# An antibody Fv against UPF0122 protein HMPREF9630_02027

The target is UPF0122 protein HMPREF9630_02027 from Peptostreptococcaceae.

Target sequence: MEIKKILEINELLDIYGDLLTVKQRQVMNLYYEEDLSLGEISEELNVSRQAVYDTAKKSEQLLYSYEKSLGVRNTGLKNKNFKEKLIAYLISFEDKYSNSLTQDELIDIKKITEFCKESLI

Starting Fv, numbered sequentially along each chain: VH: QVQLVQSGAEVKKPGSSVKVSCKASGYTFTDYSISWVRQAPGQGLEYLGYINPASGTTNYNDKFKGRVTITADKSTSTAYMELSSLRSEDTAVYYCARGRLGNRPSGFRVWGQGTMVTVSS VL: DVVMTQSPLSLPVTLGQPASISCRSSQSLVSSNGNRLLYWFQQRPGQSPRRLIYKASKRASGVPDRFSGSGSGTDFTLKISRVEAEDVGVYYCMQSLQTPPTFGQGTKLEIK

In silico complex, binder last:
Amino acid sequence: MEIKKILEINELLDIYGDLLTVKQRQVMNLYYEEDLSLGEISEELNVSRQAVYDTAKKSEQLLYSYEKSLGVRNTGLKNKNFKEKLIAYLISFEDKYSNSLTQDELIDIKKITEFCKESLI
Amino acid sequence: QVQLVQSGAEVKKPGSSVKVSCKASGYTFTDYSISWVRQAPGQGLEYLGYINPASGTTNYNDKFKGRVTITADKSTSTAYMELSSLRSEDTAVYYCARGRLGNRPSGFRVWGQGTMVTVSS
Amino acid sequence: DVVMTQSPLSLPVTLGQPASISCRSSQSLVSSNGNRLLYWFQQRPGQSPRRLIYKASKRASGVPDRFSGSGSGTDFTLKISRVEAEDVGVYYCMQSLQTPPTFGQGTKLEIK
């Protein structure tokens, strides 16, 4: 365990990492970004393994708490999924009706599609 | 102290196989991946594949598909890389490296000392 | 596979002078999250590679601040602001966005 957790924590660190204390961010960077073990972090920072573990666990809990309260990751995932679906629908519509649409209408659909690709909302 | 210790140098004939070991110590073997990377004399580094020691899941570079087999023994904290149907261009130093568990090999924080494999008639 | 091209391949430098190594990829190394998935490794004579830089610009723990990484897209640079004797070795870039990860050819840094 757990590839899924590691990926999730790295996303949360990208979003909320600056809300952690300096020490918490340092421990989390060493563990999740630099791939040090708890023992290696203990040696690097000259603190006990238990202190490293406790800091990492508290930091994980804080990151999940921030996401529970703020939902930035979840909103981003929903927006990305919505954007991808919208683009797929526009492409499918263009493909289905290209012979029935005027040249101006095809240009308008392509403009909307390109706007969606370059925009978040 | 975190270490990856590899087996000794080998001289092989074309068409044979080689199996290199990589013994991990100083960390929890199943918490990290083991990747294999080689370096031909005077040349750069080339990825072979990786293993998740906890699940036994592997990923191989398609260039070596069918010739490389990566395994792990949790009881001895040892990973193995076997390369079959050896050719002269397989002459290289073979490294194991510790990485993050995930869908793509990353990290490469800790490296073994390397194992020279020479393939000659 | 993503091709990684380094230049120069040989880099003689006077002690205390800056050094710069270029790495170009055949495809963008920017992930959907905006992360630049490029590493720099140092391999001193007779040693295994050592990680210097991850995510294009972040120094690994224990790496001196005279090392810096920059770049985005397909063009990346490793800089050493003042070369020291212990910096002799071969430097490799590596991309980890696409499987398989691929390395540059290496740049051999030597003291004149």

Nothing here rests on measurement: every structure and every outcome is a computed prediction.

## The CDR-H3 arginines and the CDR-L2 flank

Step 1 is H:Arg100His + L:Tyr54Arg (H: and L: mark the binder's heavy and light chains; target residues have no prefix). H:Arg100, in CDR-H3, forms a salt bridge with Asp35, lies against Ile6 and hydrogen-bonds to the target backbone at Tyr32 and Glu33. The framework residue L:Tyr54 rests on Glu33 and Glu34. The predicted interface is likely worse than that of the starting design, which stays. The variant cannot be placed reliably, so its contacts are unknown.

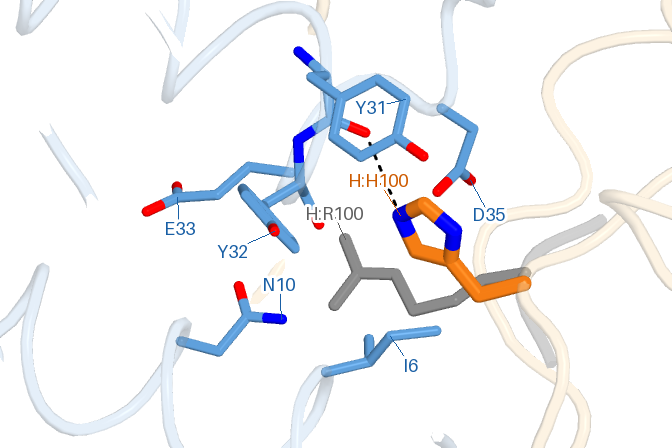
H:Arg100His, with the old side chain gray, the new one orange and target residues, including Ile6, Glu33 and Asp35, blue. Throughout, dashed lines are the polar contacts of just the one model drawn; the text counts only contacts that most of the models share.

Step 2 is H:Arg98His + H:Arg100Asn. H:Arg98 pairs with Glu40 and bonds to the backbone of Asp35, whose carboxylate H:Arg100 holds. Together the mutations are predicted to hinder binding severely, and are dropped. No dependable binding geometry emerges, plausibly because two positive charges have been withdrawn from an acidic surface.

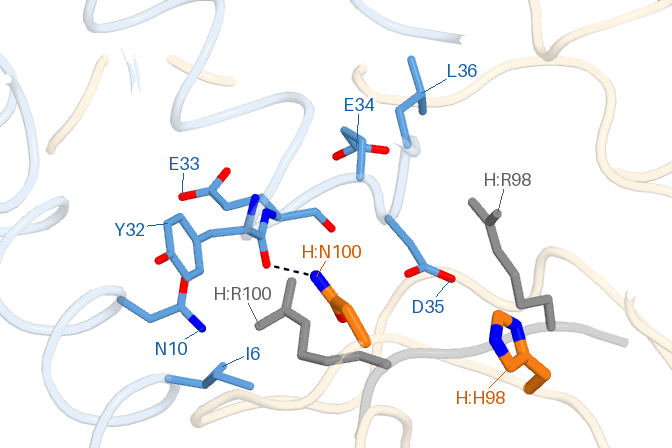
H:Arg98His + H:Arg100Asn, with Glu33, Glu34, Asp35 and Leu36.

Step 3, L:Lys55Asn + L:Ser61Tyr, alters CDR-L2. The lysine forms salt bridges with Asp14 and Glu33, and the serine's backbone bonds to Glu34. The resulting Fv is expected to bind about as tightly as the starting design, which is retained. L:Asn55 has no lasting contact, and L:Asn35 loses its bond to Asp14. L:Tyr61 keeps the backbone bond and lays its ring on Leu30 and Glu44, so gain and loss may cancel.

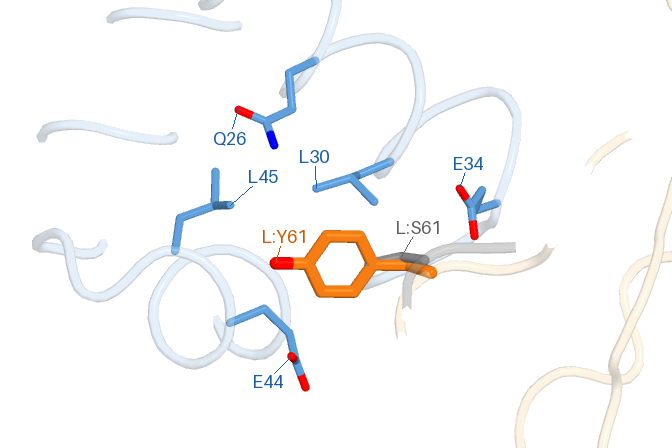
L:Ser61Tyr, with Leu30, Glu34, Glu44 and Leu45.

Step 4, H:Arg100Lys + H:Arg109Asp, changes the partner of Asp35 and a CDR-H3 arginine that leans on Leu36. The modelled interface is likely far worse than that of the best design so far, and neither mutation is kept. The complex is too uncertain to read. Lysine preserves the charge but not arginine's spread of hydrogen-bond donors, and aspartate may be repelled by nearby glutamates.

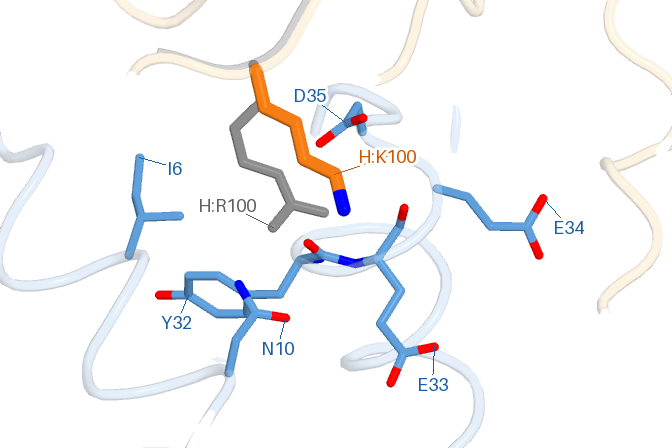
H:Arg100Lys, laid onto the earlier design's pose, with Ile6, Glu33 and Asp35.

Step 5 is H:Leu101His + L:Ser61Tyr. The CDR-H3 leucine touches Ile6, while the serine offers only its backbone bond to Glu34. The pair is predicted to help binding, and both mutations are carried forward. H:His101 meets Ile3, and L:Tyr61 covers Leu30, Glu44 and Leu45 with the backbone bond intact, although H:Arg100 loses its bond to the target's Tyr32. Covering two helix leucines with a ring is a plausible gain, but neither mutation is tested alone.

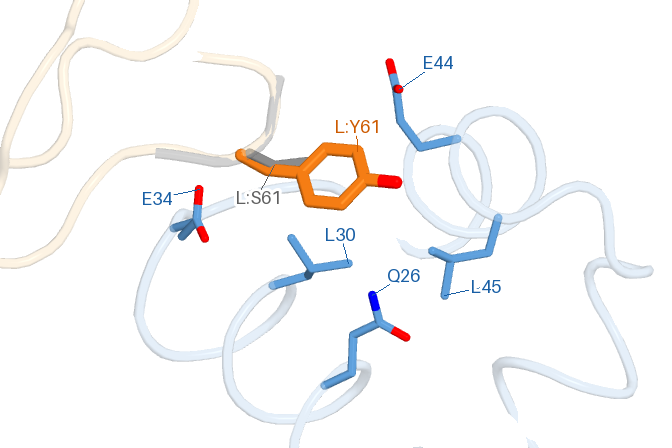
L:Ser61Tyr, with Gln26, Leu30, Glu44 and Leu45.

## Around the target's Glu33 to Ser37 segment

Step 6 is H:Arg98Tyr + L:Tyr54Lys. The arginine links Glu40 with the Asp35 backbone. The tyrosine lies over Glu33 and Glu34, here also hydrogen-bonding to Glu33. This variant is computed to bind far more loosely than the best design so far, and is set aside. It has no trustworthy pose, which suggests that a new charge on the light chain cannot compensate for what is removed.

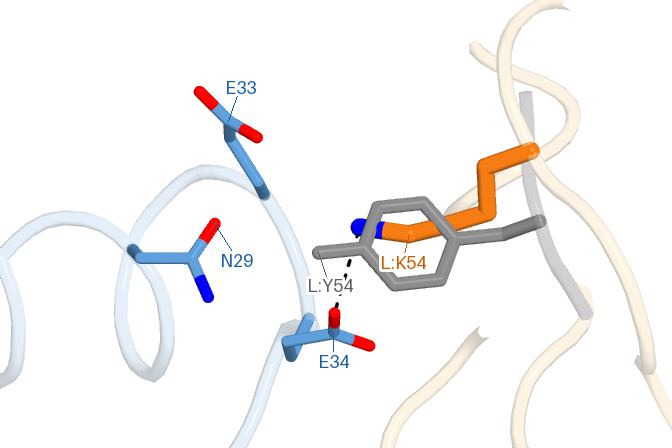
L:Tyr54Lys, with Asn29, Glu33 and Glu34.

Step 7 is H:Tyr32Leu, in CDR-H1. The tyrosine sits against the target loop at Asp35 and Ser37 and bonds to the backbone of Leu36 and Ser37. The predicted interface is likely much poorer, so tyrosine stays. No reliable contacts can be assigned to leucine, which lacks both the flat ring and the hydroxyl. Hydrophobic bulk alone appears insufficient here.

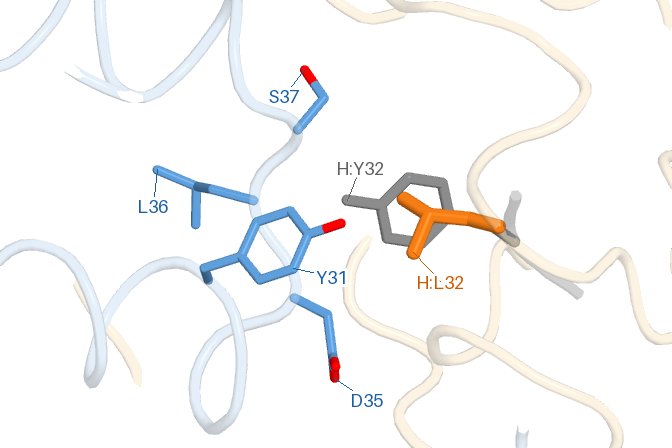
H:Tyr32Leu, with Tyr31, Asp35, Leu36 and Ser37.

Step 8, H:His101Lys, replaces the histidine that touches Ile3. The mutation helps predicted binding and joins the best design so far. H:Lys101 lies along Ile6, Tyr31 and Asp35, bonds to the Leu36 backbone and uses its own backbone to bond to Asp35. A long, flexible chain with a charged tip probably suits this mixture of nonpolar surface and backbone carbonyls.

Its neighbours adjust. H:Tyr32 trades its backbone partner Leu36 for Asp35, H:Arg100 gains a bond to the Glu33 backbone, and H:Arg104 reaches Ile3. Packing is lost between H:Tyr32 and Ser37 and between L:Arg51 and Glu34.

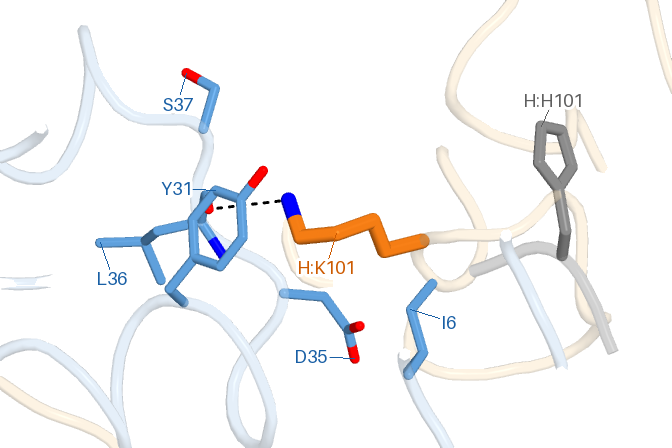
H:His101Lys, with the old binder laid onto the new pose beside Ile6, Tyr31, Asp35 and Leu36.

Step 9 is L:Tyr54Phe + L:Lys58Asp. The tyrosine covers Glu33 and Glu34, and the CDR-L2 lysine forms a salt bridge with Glu33. The result is expected to be a looser binder than the best design so far, and is not adopted. L:Phe54 preserves the packing, but L:Asp58 puts a negative charge beside Glu33. Repulsion is the likelier cause, though the missing hydroxyl may contribute.

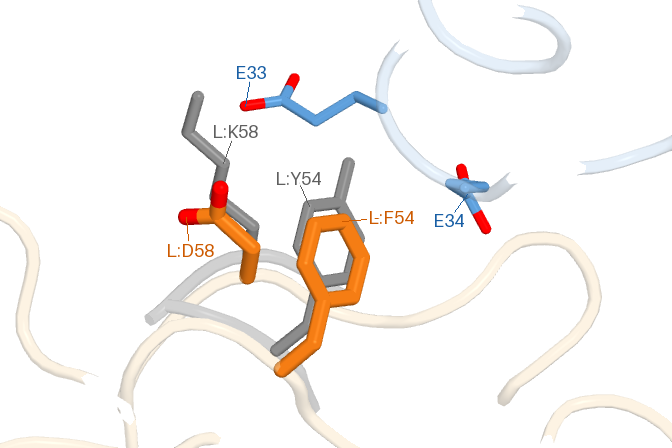
L:Tyr54Phe + L:Lys58Asp, with Glu33 and Glu34.

Step 10 is H:Tyr32Ser + H:Arg109Val. The tyrosine rests on Asp35 and bonds to the backbone there and at Ser37. The arginine, still against Leu36, now also pairs with Glu40 and Glu44. The computed interface is likely far worse, and the pair is discarded. The variant's placement is uncertain, but serine is probably too small to stand in for the ring, and valine cannot form salt bridges.

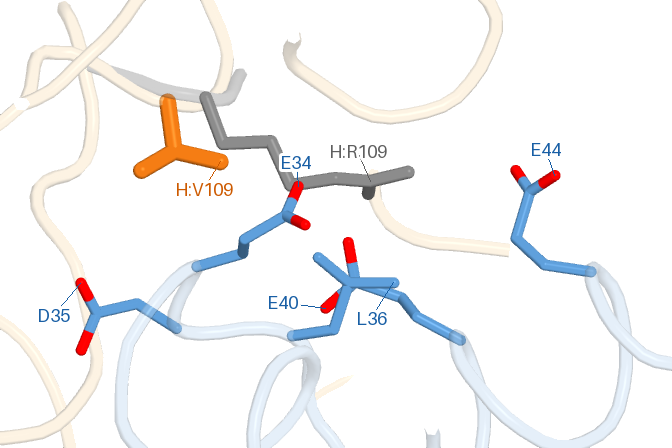
H:Arg109Val, laid onto the earlier design's pose, with Leu36, Glu40 and Glu44.

Step 11, L:Tyr54Lys + L:Ala60Asn, changes the ring over Glu33 and Glu34 and a CDR-L2 alanine that only grazes Glu34. The mutations are predicted to hinder binding greatly, and are left behind. L:Lys54 touches Glu33 and bonds to its backbone but no longer covers Glu34, which L:Asn60 scarcely reaches. H:Arg100 loses its bond to Glu33, and H:Arg109 its salt bridges. The light-chain changes may therefore disturb how the heavy chain sits.

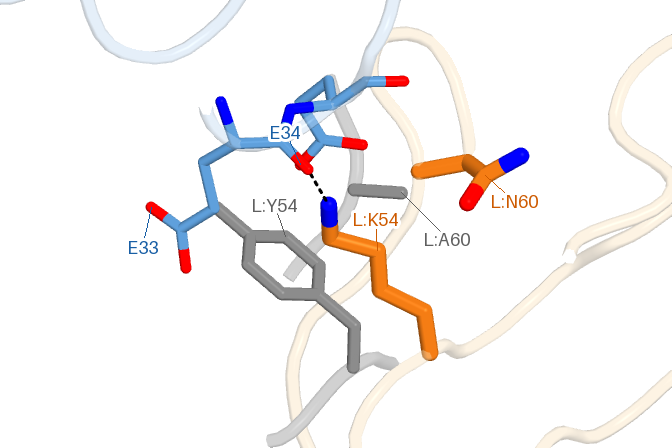
L:Tyr54Lys + L:Ala60Asn, with Glu33 and Glu34.

Step 12 is L:Arg59Lys, at a CDR-L2 position in only glancing contact with Glu34. The variant is modelled as binding about as tightly as the best design so far, which keeps its arginine. Lysine is equally peripheral and carries the same charge, so the target presumably sees little difference.

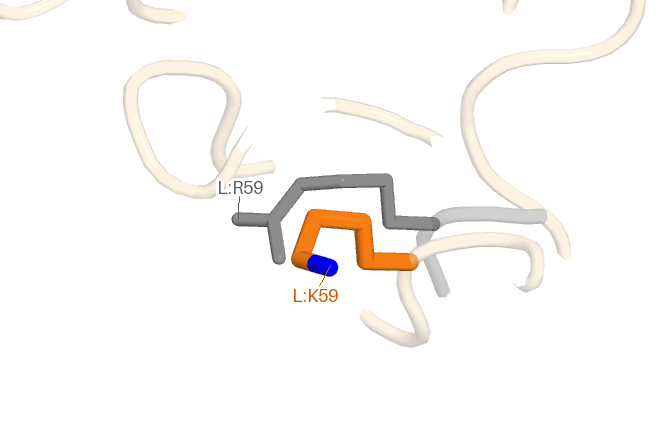
L:Arg59Lys, with no target residue near enough to be drawn.

Step 13 is H:Tyr32Lys + H:Lys101Met. Both original residues press on Asp35 and hydrogen-bond to the target loop, and the lysine also touches Ile6 and Tyr31. The predicted interface is likely much worse than that of the best design so far, which stands. No credible pose is found. Losing the ring may be enough, as in step 7, and methionine also lacks lysine's hydrogen-bonding tip.

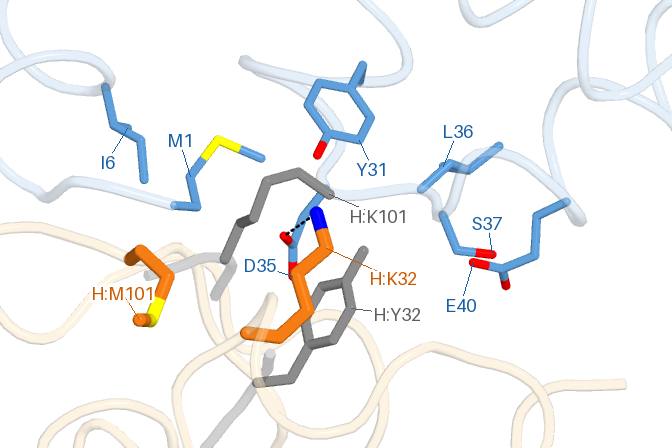
H:Tyr32Lys + H:Lys101Met, with Ile6, Tyr31, Asp35, Leu36 and Ser37.

Step 14, L:Ala60Ser, adds a hydroxyl to the alanine at the fringe of Glu34. It hinders predicted binding and is not retained. Serine itself hardly meets Glu34. L:Arg51 exchanges its bond to the Glu34 backbone for a salt bridge with that residue, and H:Arg109 loses Glu44. These indirect shifts do not clearly explain the result.

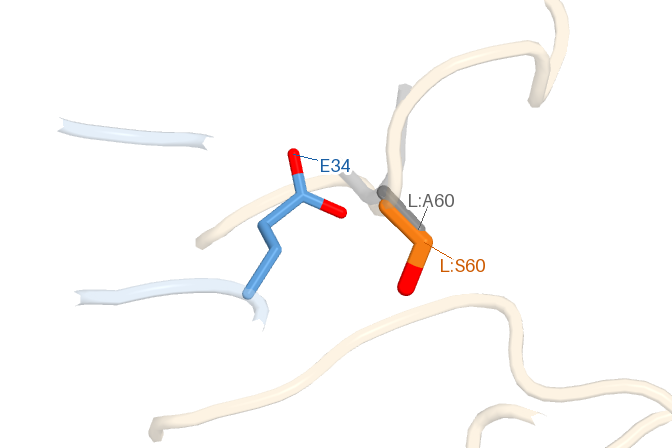
L:Ala60Ser, with Glu34.

Step 15 is H:Tyr32Phe + H:Arg104Gln. The tyrosine bonds to the backbone of Asp35 and Ser37, while the CDR-H3 arginine touches Ile3 and pairs with Asp35. The resulting Fv is expected to bind about as tightly as the best design so far, and does not replace it.

H:Phe32 lies against Asp35 and Ser37 without the hydrogen bonds, and H:Gln104 keeps only Ile3. H:Arg100 moves its backbone bond from Glu33 to the target's Tyr32, H:Lys101 gains one to Tyr31, and L:Arg51 settles against Glu34. Since the leucine, serine and lysine variants all fare poorly, the ring of H:Tyr32 seems to matter more than its hydroxyl.

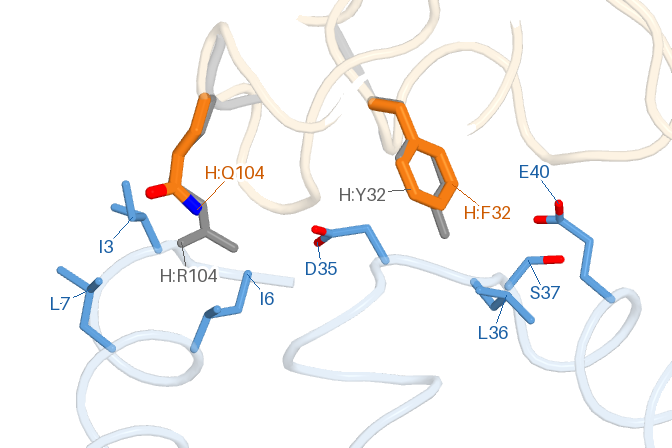
H:Tyr32Phe + H:Arg104Gln, with Ile3, Asp35 and Ser37.

## The helix carboxylates Glu40, Asp14 and Glu34

Step 16, H:Arg98Lys, changes the arginine that spans Glu40 and the Asp35 backbone. The modelled interface is likely far worse, so arginine remains. Lysine keeps the backbone bond but not the salt bridge. Bonds from H:Tyr32 to Ser37, H:Lys101 to Leu36 and H:Arg109 to Glu44 also disappear. New ones, from H:Arg109 to the Glu34 backbone and from L:Asn35 and L:Lys55 to Asp14, evidently do not compensate. The position seems to need the reach and forked shape of arginine as well as its charge.

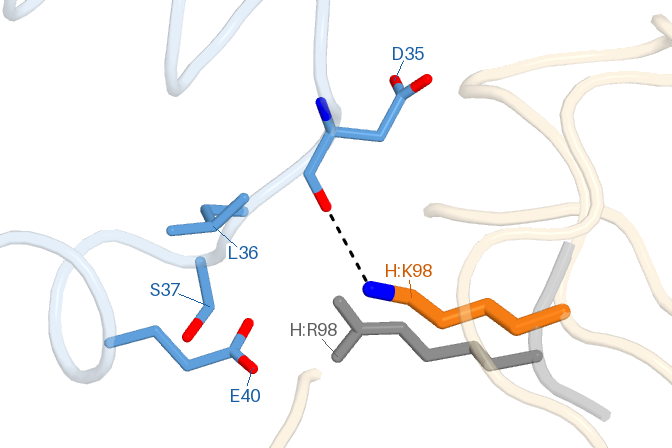
H:Arg98Lys, with Asp35, Leu36, Ser37 and Glu40.

Step 17 is L:Asn35Tyr + L:Ala60Phe. The CDR-L1 asparagine has no persistent contact at this stage, and the alanine just brushes Glu34. The pair is predicted to help binding, and both mutations are kept. L:Tyr35 rests on Asp14 and hydrogen-bonds to it, while L:Phe60 lies against Glu34. Each ring probably closes a gap that the smaller residue leaves open, though their contributions cannot be separated.

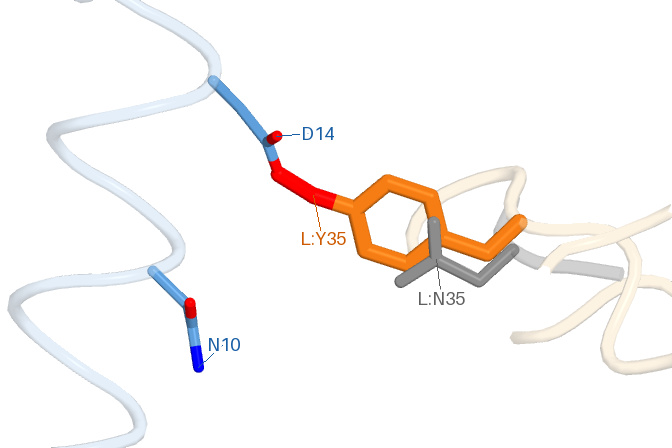
L:Asn35Tyr, with Asn10 and Asp14.

## The whole interface

The best design overall carries H:Leu101Lys + L:Asn35Tyr + L:Ala60Phe + L:Ser61Tyr. Its interface is modelled with confidence, and its predicted binding is far better than that of the starting design.

Final Fv: VH: QVQLVQSGAEVKKPGSSVKVSCKASGYTFTDYSISWVRQAPGQGLEYLGYINPASGTTNYNDKFKGRVTITADKSTSTAYMELSSLRSEDTAVYYCARGRKGNRPSGFRVWGQGTMVTVSS VL: DVVMTQSPLSLPVTLGQPASISCRSSQSLVSSNGYRLLYWFQQRPGQSPRRLIYKASKRFYGVPDRFSGSGSGTDFTLKISRVEAEDVGVYYCMQSLQTPPTFGQGTKLEIK

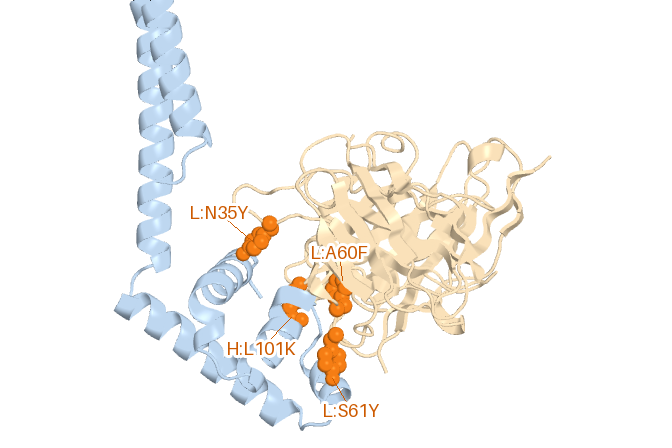
The final complex, with the target pale blue, the binder pale orange and the side chains that differ from the start as orange spheres.

The predictions favor long, positive side chains around the target's acidic stretch from Glu33 to Glu44. The clearest cases are H:Arg98 at Glu40, where even lysine falls short, and H:Lys101 along Tyr31 and the loop backbone. H:Arg100 at Asp35, H:Arg109 at Glu40 and Glu44, and L:Lys58 at Glu33 also look worth preserving, although each is changed only alongside another residue.

They also favor aromatic rings around those charges: tyrosine or phenylalanine at H:32 against Asp35, L:Tyr54 over Glu33 and Glu34, and L:Tyr61 over Leu30, Glu44 and Leu45. L:Tyr35 at Asp14 and L:Phe60 at Glu34 are supported as a pair.

They disfavor removing the ring at H:32, replacing the arginines at H:98, H:100 or H:109, and placing carboxylates near the target's glutamates. Small polar residues at L:60 also fare poorly, as does every variant that trades the ring at L:54 for a positive charge. Even on this acidic surface, charge appears to help predicted binding only where the side chain's shape also fits.